# Reviewing a nanobody against an SsgA family regulator

The target is an SsgA family sporulation and cell division regulator from Streptosporangiaceae.

Target sequence: MTSQVRTRLTLWNVDRPEEPIVATAVYSPADPYAMRLSFPGLGEPWTFARALLAEGLEEPVGDGDVRIAPAEAEDWIEIVLFSGQPRECRLFAPRDQVTSFVDRCFRLVPLGREDEWIDWDRQIALIRGVA

Starting nanobody: EVQLVESGGGLVQPGGSLRLSCAASGYTRRIADMGWYRQAPGKGREFVAAIDYLGRTNYADSVKGRFTISRDNSKNTVYLQMNSLRAEDTAVYYCAAARFTDLGYGYWGQGTQVTVSS

Here is the predicted structure of the unmutated complex.
């Protein structure tokens, strides 16, 4: 199997509708719960849960800096970065591109199989405060 | 912060059934994924079943057709119906959850013992 799922997403900023942004979405089994969205000319990608993207195709979801939701127009997905902040950025992506990326991610690492790719000692350290 | 509490474990004869429950409490509004994992003595923790917020599921091959995962989002509770139990199903069963913003299962229960023995 390949070690990554990578695709280009065409994004439209609501404030600049005539200048689409081609971002790169990457998913790797090495970090199986997360996906990364990289923008041209920026150094660090946005990192968020792949579940946020996957479930945002069907319902508005989000917490903190990122919201994802179906747009009013059926063929579009809204991605909001810096949600609730003065620099809030609302982007629209084609539903088909997002759906294809999500499907490929879950074919590579199925729901619930993520821990097969993770260092268990690190995972146990993350849950010590729960017991 | 989310706390998970499993219940429903116990001793059961081969061919029997048990229903496990896992209730989430605390800040639970945004629980995305929930799942069940198990660990037998001397073995690593293994995947059993997972369910997302929309009800989509995945099962380990060893339990397909015998186990059913379900969830009630209004109660933030996940269930595991275990039928046709076998000695090999004997393990501590752990519930796990992740919120939409978590980058992994961030919350785990303390586990509930399931013992299948004549």
């Amino acid at each position: 199997m390949t070690s990554q799922v990578r695709t280009r997403l065409t994004l439209w900023n609501v404030d600049r509708p005539e200048e689409p942004i081609v971002a790169t979405a990457v998913y790797s089994p090495a970090d199986p719960y997360a996906m990364r969205l990289s923008f041209p000319g920026l150094g660090e990608p946005w990192t968020f849960a792949r579940a946020l993207l996957a479930e945002g195709l069907e319902e508005p979801v989000g917490d903190g800096d990122v919201r994802i939701a179906p747009a009013e127009a059926e063929d579009w997905i809204e991605i909001v970065l810096f949600s609730g902040q003065p620099r809030e950025c609302r982007l629209f992506a084609p539903r088909d591109q997002v759906t294809s990326f999500v499907d490929r991610c879950f074919r590579l690492v199925p729901l619930g199989r993520e821990d097969e790719w993770i260092d268990w000692d690190r995972q146990i350290a993350l849950i010590r405060g729960v017991a | 912060e989310v706390q998970l509490v499993e219940s429903g474990g116990g001793l059961v004869q081969p061919g029997g059934s048990l229903r496990l429950s896992c209730a989430a409490s605390g800040y639970t509004r945004r629980i995305a994924d929930m799942g069940w994992y198990r660990q037998a003595p001397g073995k690593g923790r293994e995947f059993v079943a997972a369910i997302d917020y929309l009800g989509r599921t995945n099962y380990a091959d060893s339990v397909k057709g015998r186990f059913t995962i379900s969830r009630d989002n209004s109660k933030n509770t996940v269930y595991l119906q275990m039928n046709s139990l076998r000695a090999e199903d004997t393990a501590v069963y752990y519930c796990a959850a992740a919120r939409f913003t978590d980058l992994g299962y961030g919350y785990w229960g303390q586990g509930t013992q399931v013992t299948v023995s004549s």

Residues are numbered sequentially along each chain, without an antibody numbering scheme. All structures and effects here come from a prediction model, and real binding may differ.

The nanobody starts out gathered around the target's Leu111–Arg113 loop. Its Asp33, Ala50, Asp52 and Asn58 touch Leu111, while framework residues Tyr37 and Phe47 meet Gly112. In CDR2, Tyr53 and Leu54 lie against the target's acidic Glu55 and Glu59, and in CDR3, Phe100 rests on the target's Ala51, Leu52 and Glu55. Every mutation below is in the binder.

## Tyrosine 53 to alanine, tyrosine 59 to glutamine, aspartate 102 to tryptophan

This variant is predicted to bind more weakly than the starting design. Alanine removes the binder's Tyr53 ring from the target's Glu59, while the other two positions had no steady contact. The model cannot place the variant reliably, so the cause is unclear.

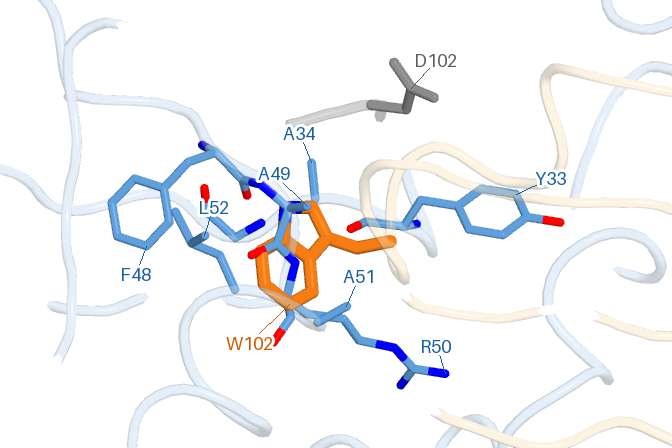
Aspartate 102 to tryptophan, overlaid on the earlier pose near target Tyr33, Phe48 and Arg50, with the old side chain gray, the new one orange and target residues blue. Here and below, any dashes link polar atoms that lie close in one sampled model; the description keeps to bonds found in a majority of the models.

## Tyrosine 53 to arginine

Tighter binding is predicted. The binder's Tyr53 touched the target's Glu59 and made a backbone hydrogen bond to Glu55; arginine instead forms a salt bridge with Glu55. A positive charge plausibly suits this acidic helix, and the mutation is kept.

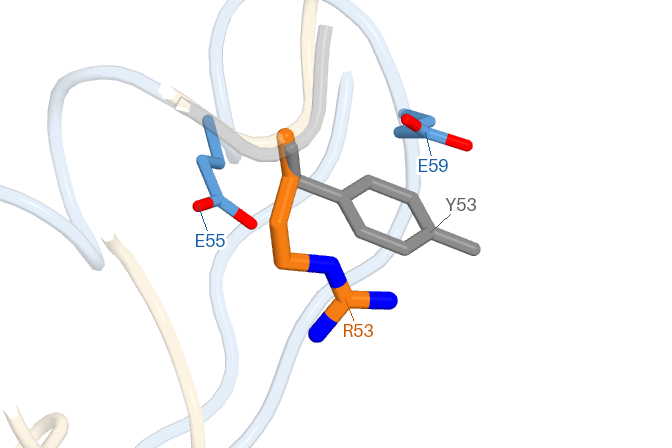
Tyrosine 53 to arginine, with target Glu55 and Glu59.

## Aspartate 33 to arginine, arginine 53 to tyrosine, phenylalanine 100 to arginine

The variant is predicted to bind far more weakly than the best design so far. It replaces the binder's contact residues at target Leu111, Glu55 and the Ala51–Leu52 patch all at once. With no dependable pose, this variant alone cannot show which matters.

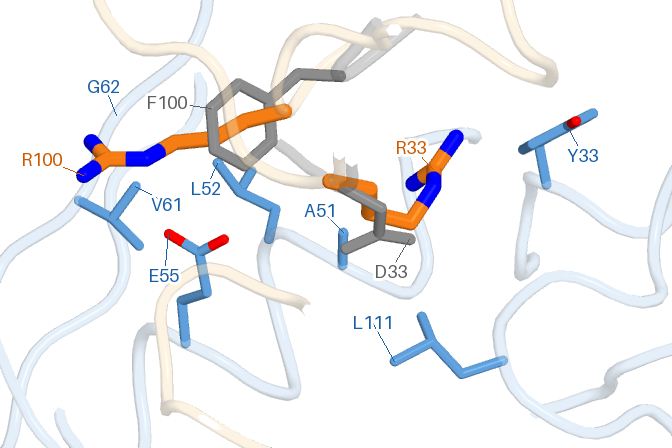
Phenylalanine 100 to arginine and aspartate 33 to arginine, overlaid on the earlier pose near target Leu52, Glu55 and Leu111.

## Glycine 104 to serine, glycine 106 to lysine

This pair is predicted to bind more tightly, and both mutations stay. In CDR3, Ser104 only grazes the target's Tyr33, as glycine did. Lys106 creates contacts where none were steady: a salt bridge to target Glu114, a hydrogen bond to Tyr33 and packing against Tyr33 and Asp115. The lysine seems the likelier contributor, though it is not tested alone.

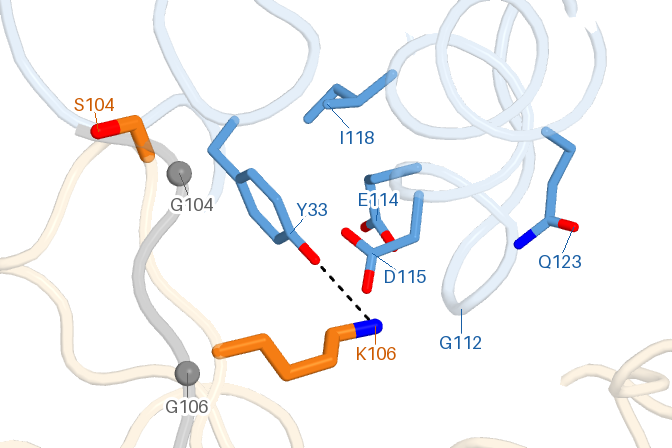
Glycine 106 to lysine and glycine 104 to serine, with target Tyr33, Glu114 and Asp115.

## Alanine 98 to arginine, phenylalanine 100 to arginine, leucine 103 to arginine

Predicted binding tightens again. In CDR3, Arg98 lies against the target's Tyr33, which alanine hardly reached. Arg100 keeps phenylalanine's contacts with target Ala51 and Leu52 and adds a salt bridge to Glu55. Arg103 trades leucine's contacts with target Ala34 and Ala49 for a salt bridge to Asp31.

Arginine's long stem can pack while its tip pairs with an acid, which may explain the shared gain. Elsewhere, the binder's Tyr105 gains a backbone hydrogen bond to target Asp115, and its Arg53 eases away from Glu55. All three mutations carry forward.

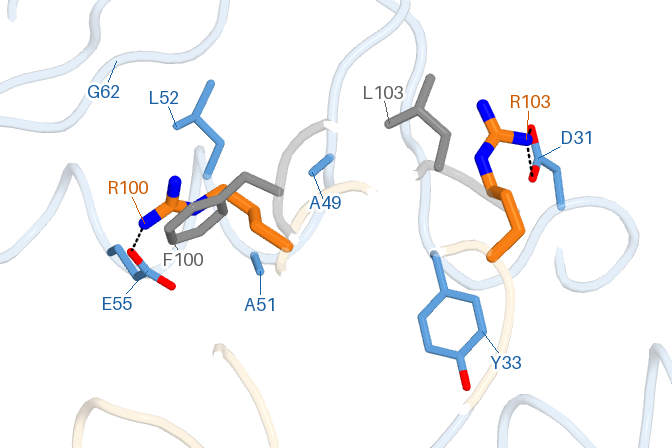
Phenylalanine 100 to arginine and leucine 103 to arginine, with target Asp31, Ala51, Leu52 and Glu55.

## Aspartate 33 to isoleucine, arginine 56 to lysine, arginine 100 to leucine

Here the prediction is much weaker binding. The binder's Ile33 still touches target Leu111 and removes a like-charge pairing with Glu114. However, Leu100 cannot bridge to the target's Glu55, and Lys56 loses arginine's salt bridge to target Asp103 and most of its contact with Phe106. Those lost charge pairs probably outweigh any relief.

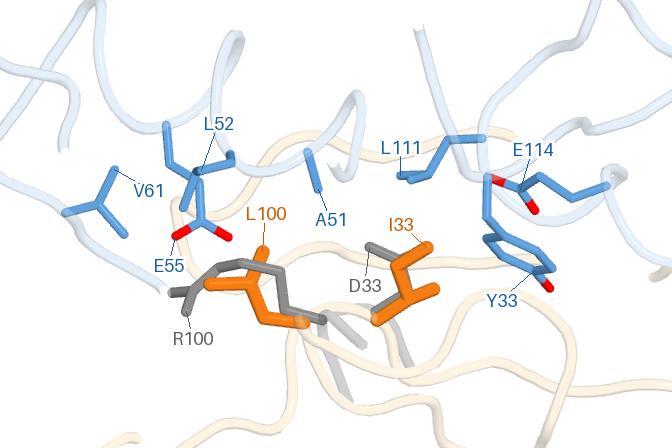
Arginine 100 to leucine and aspartate 33 to isoleucine, with target Leu52, Glu55, Leu111 and Glu114.

## Arginine 53 to asparagine, arginine 56 to lysine, aspartate 102 to glutamate

This combination is also predicted to bind far more weakly. The binder's Asn53 gains a hydrogen bond to target Glu55, and Glu102 remains at the fringe of target Tyr33. Lys56 again fails to hold the target's Asp103 and Phe106, suggesting that this site needs arginine's reach and flat tip as well as its charge.

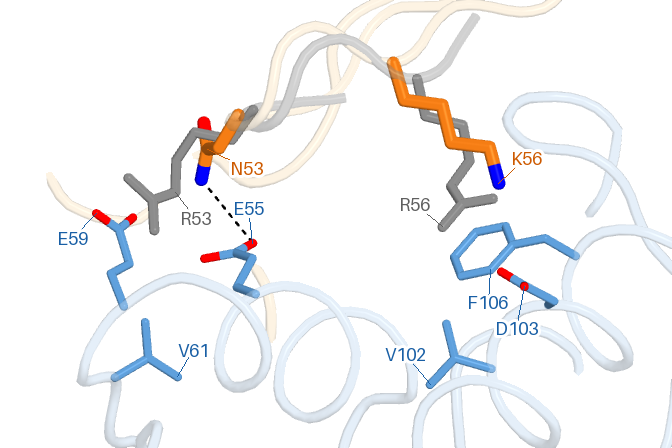
Arginine 56 to lysine and arginine 53 to asparagine, with target Glu55, Asp103 and Phe106.

## Alanine 50 to asparagine, leucine 54 to lysine, arginine 100 to tyrosine

Predicted binding falls sharply, and no reliable pose emerges. Asparagine may crowd the target's Leu111, where the binder's small Ala50 fitted, and Tyr100 cannot form a salt bridge with target Glu55. Any effect of Lys54, beside the target's Glu55 and Glu58, is hidden.

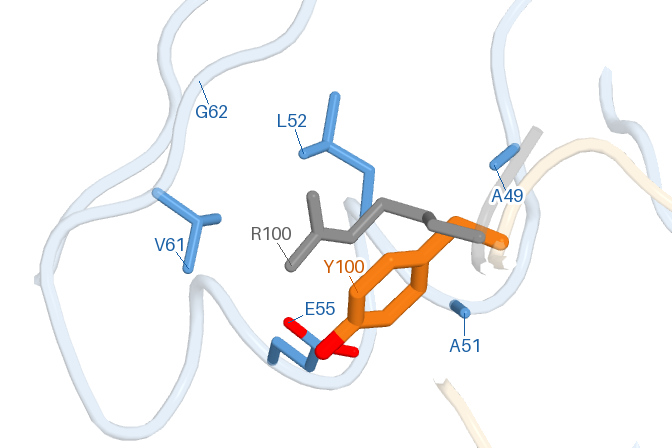
Arginine 100 to tyrosine, overlaid on the earlier pose near target Ala51, Leu52 and Glu55.

## Aspartate 33 to arginine

On its own, this mutation is predicted to weaken binding greatly, leaving the placement uncertain. The binder's Asp33 sits near the target's Glu114, so reversing its charge looks attractive, but it also touches Leu111. Arginine may simply be too large there. This mutation could also account for the earlier weak variant that contained it.

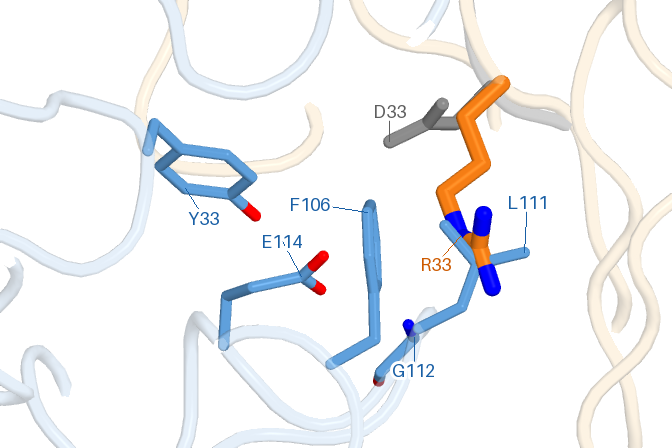
Aspartate 33 to arginine, overlaid on the earlier pose near target Tyr33, Leu111 and Glu114.

## Leucine 54 to asparagine

Predicted binding is about unchanged, and the mutation is not kept at this point. The binder's Asn54 retains contact with target Glu58 and exchanges packing on Glu55 for a hydrogen bond to the Ala54 backbone. The hydrogen bond from the binder's Tyr105 disappears, apparently at little cost.

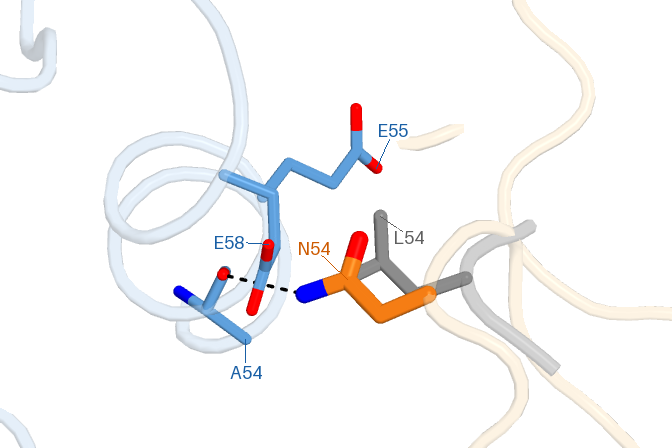
Leucine 54 to asparagine, with target Ala54, Glu55 and Glu58.

## Aspartate 52 to glutamate, arginine 100 to phenylalanine, tyrosine 105 to leucine

The model predicts far weaker binding and finds no convincing pose. Glu52 lengthens a binder side chain that lay against target Leu111, Phe100 gives up the charge facing Glu55, and Leu105 removes a ring near Asp115. Their effects cannot be separated.

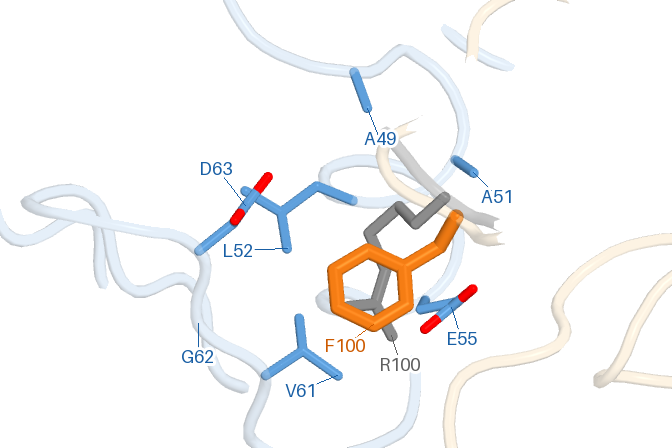
Arginine 100 to phenylalanine, overlaid on the earlier pose near target Leu52, Glu55 and Asp63.

## Aspartate 52 to tyrosine, asparagine 58 to leucine, arginine 103 to alanine

Much weaker binding is expected, again without a trustworthy pose. The binder's Leu58 cannot make asparagine's side-chain hydrogen bond to the target's Leu111 backbone, and Tyr52 adds bulk beside that same residue. Ala103 removes the partner of target Asp31. Any of these could contribute.

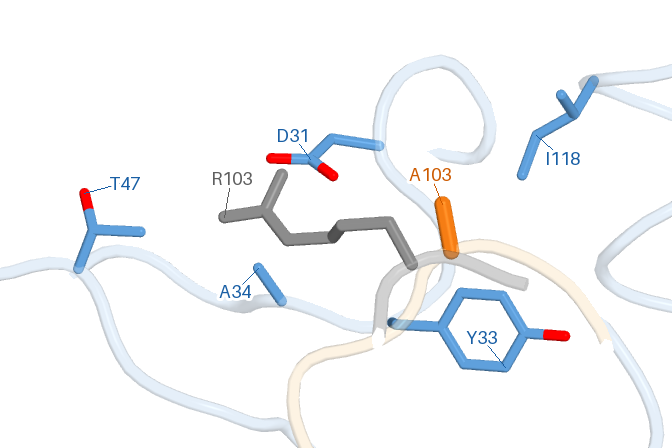
Arginine 103 to alanine, overlaid on the earlier pose near target Asp31 and Tyr33.

## Threonine 101 to lysine, aspartate 102 to tryptophan, arginine 103 to leucine

This CDR3 variant is predicted to bind much more weakly and cannot be placed with confidence. The binder's Thr101 and Asp102 only brushed target Asp63 and Tyr33, respectively. Losing the salt bridge from Arg103 to target Asp31 is one plausible cause, and the bulk of tryptophan is another.

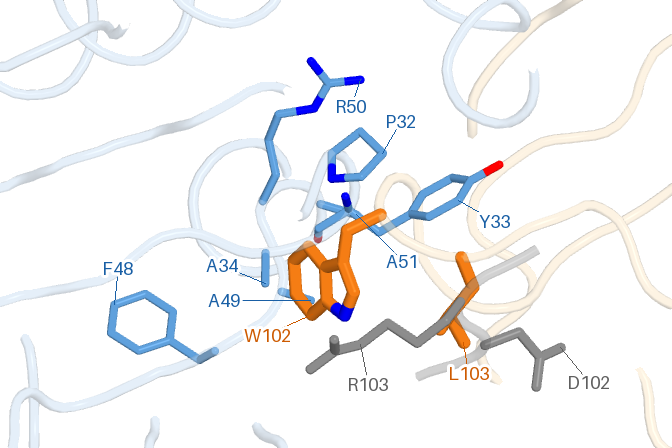
Aspartate 102 to tryptophan and arginine 103 to leucine, overlaid on the earlier pose near target Tyr33, Ala34 and Phe48.

## Arginine 29 to serine, arginine 53 to tyrosine, leucine 54 to asparagine

Together these are predicted to bind more tightly, and the variant becomes the best design so far. Binder position 29 has no steady contact before or after. Tyr53 rests on target Glu55, which Arg53 had been only grazing, and Asn54 lies against Glu55 and Glu58.

The binder's unchanged Arg30 now forms salt bridges with target Glu55 and Glu59, and its Arg100 hydrogen-bonds to the Gly62 backbone. With other arginines serving these acids, position 53 may no longer need a charge.

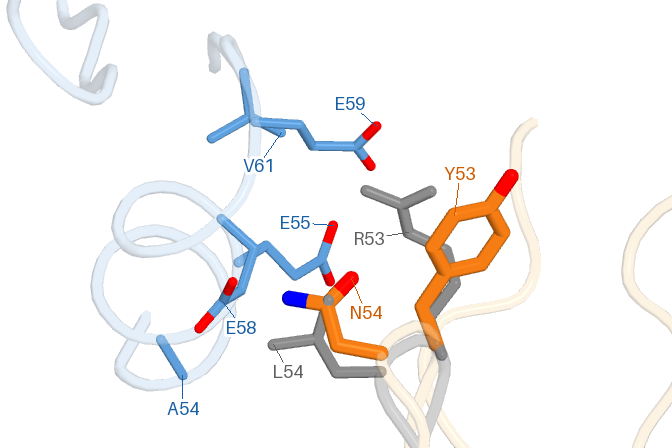
Leucine 54 to asparagine and arginine 53 to tyrosine, with target Glu55, Glu58 and Glu59.

## Aspartate 33 to proline, asparagine 54 to tyrosine, serine 104 to arginine

Weaker binding is predicted. The binder's Pro33 touches target Leu111, Tyr54 adds a hydrogen bond to Glu59, and Arg104 stays as peripheral as serine was. However, the binder's Arg100 loses contact with target Ala49 and its salt bridge to Asp63, which may outweigh the new contacts.

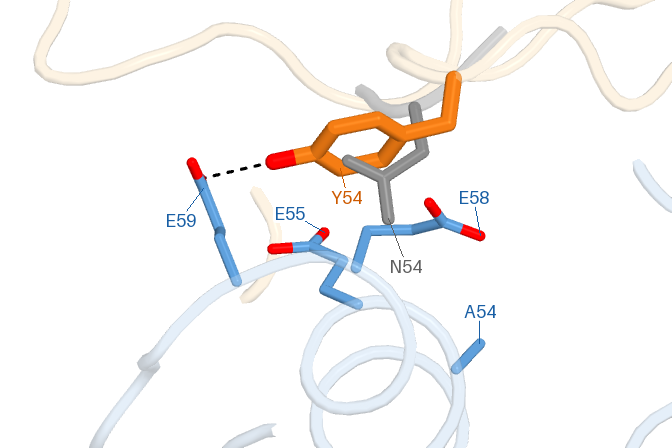
Asparagine 54 to tyrosine, with target Glu55, Glu58 and Glu59.

## The final design

The best design overall carries Ser29, Asn54, Arg98, Arg100, Arg103, Ser104 and Lys106, with Tyr53 restored. It is predicted to bind far more tightly than the start, with a confidently modelled interface, although Lys106 is no longer among its main contacts.

Final nanobody: EVQLVESGGGLVQPGGSLRLSCAASGYTSRIADMGWYRQAPGKGREFVAAIDYNGRTNYADSVKGRFTISRDNSKNTVYLQMNSLRAEDTAVYYCAARRRTDRSYKYWGQGTQVTVSS

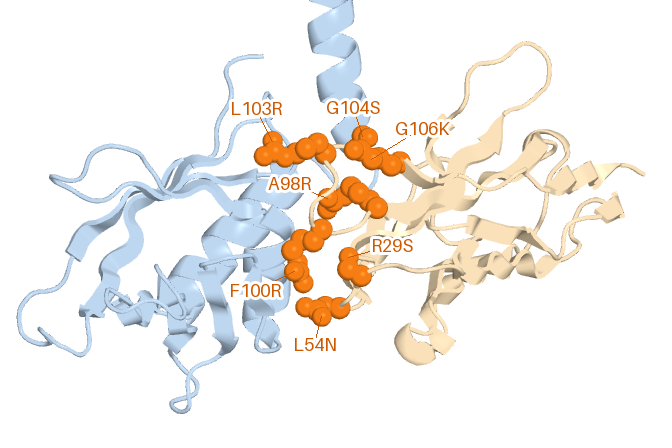
The whole final complex, with the target pale blue, the binder pale orange and side chains that differ from the start as orange spheres.

## What this target wants

The predictions favor arginines facing the target's acids: binder Arg100 at Glu55 and Asp63, Arg30 at Glu55 and Glu59, Arg103 at Asp31, and Arg56 at Asp103. They also favor packing alongside those charges, with Arg100 on target Ala51 and Leu52, Arg56 on Phe106 and Arg98 on Tyr33. Most of this evidence comes from combined mutations.

Around the target's Leu111 and Gly112, the predictions favor keeping the binder's compact Asp33, Ala50, Asp52 and Asn58, along with the aromatic Tyr37, Phe47 and Tyr105. Binder position 54 accepts leucine or asparagine, and the choice between arginine and tyrosine at 53 seems to depend on its surroundings.

The clearest thing to avoid is arginine at binder position 33, despite the nearby acid. Lysine at 56, tryptophan at 102 and replacements for Arg100 or Arg103 also appear only in variants predicted to bind more weakly.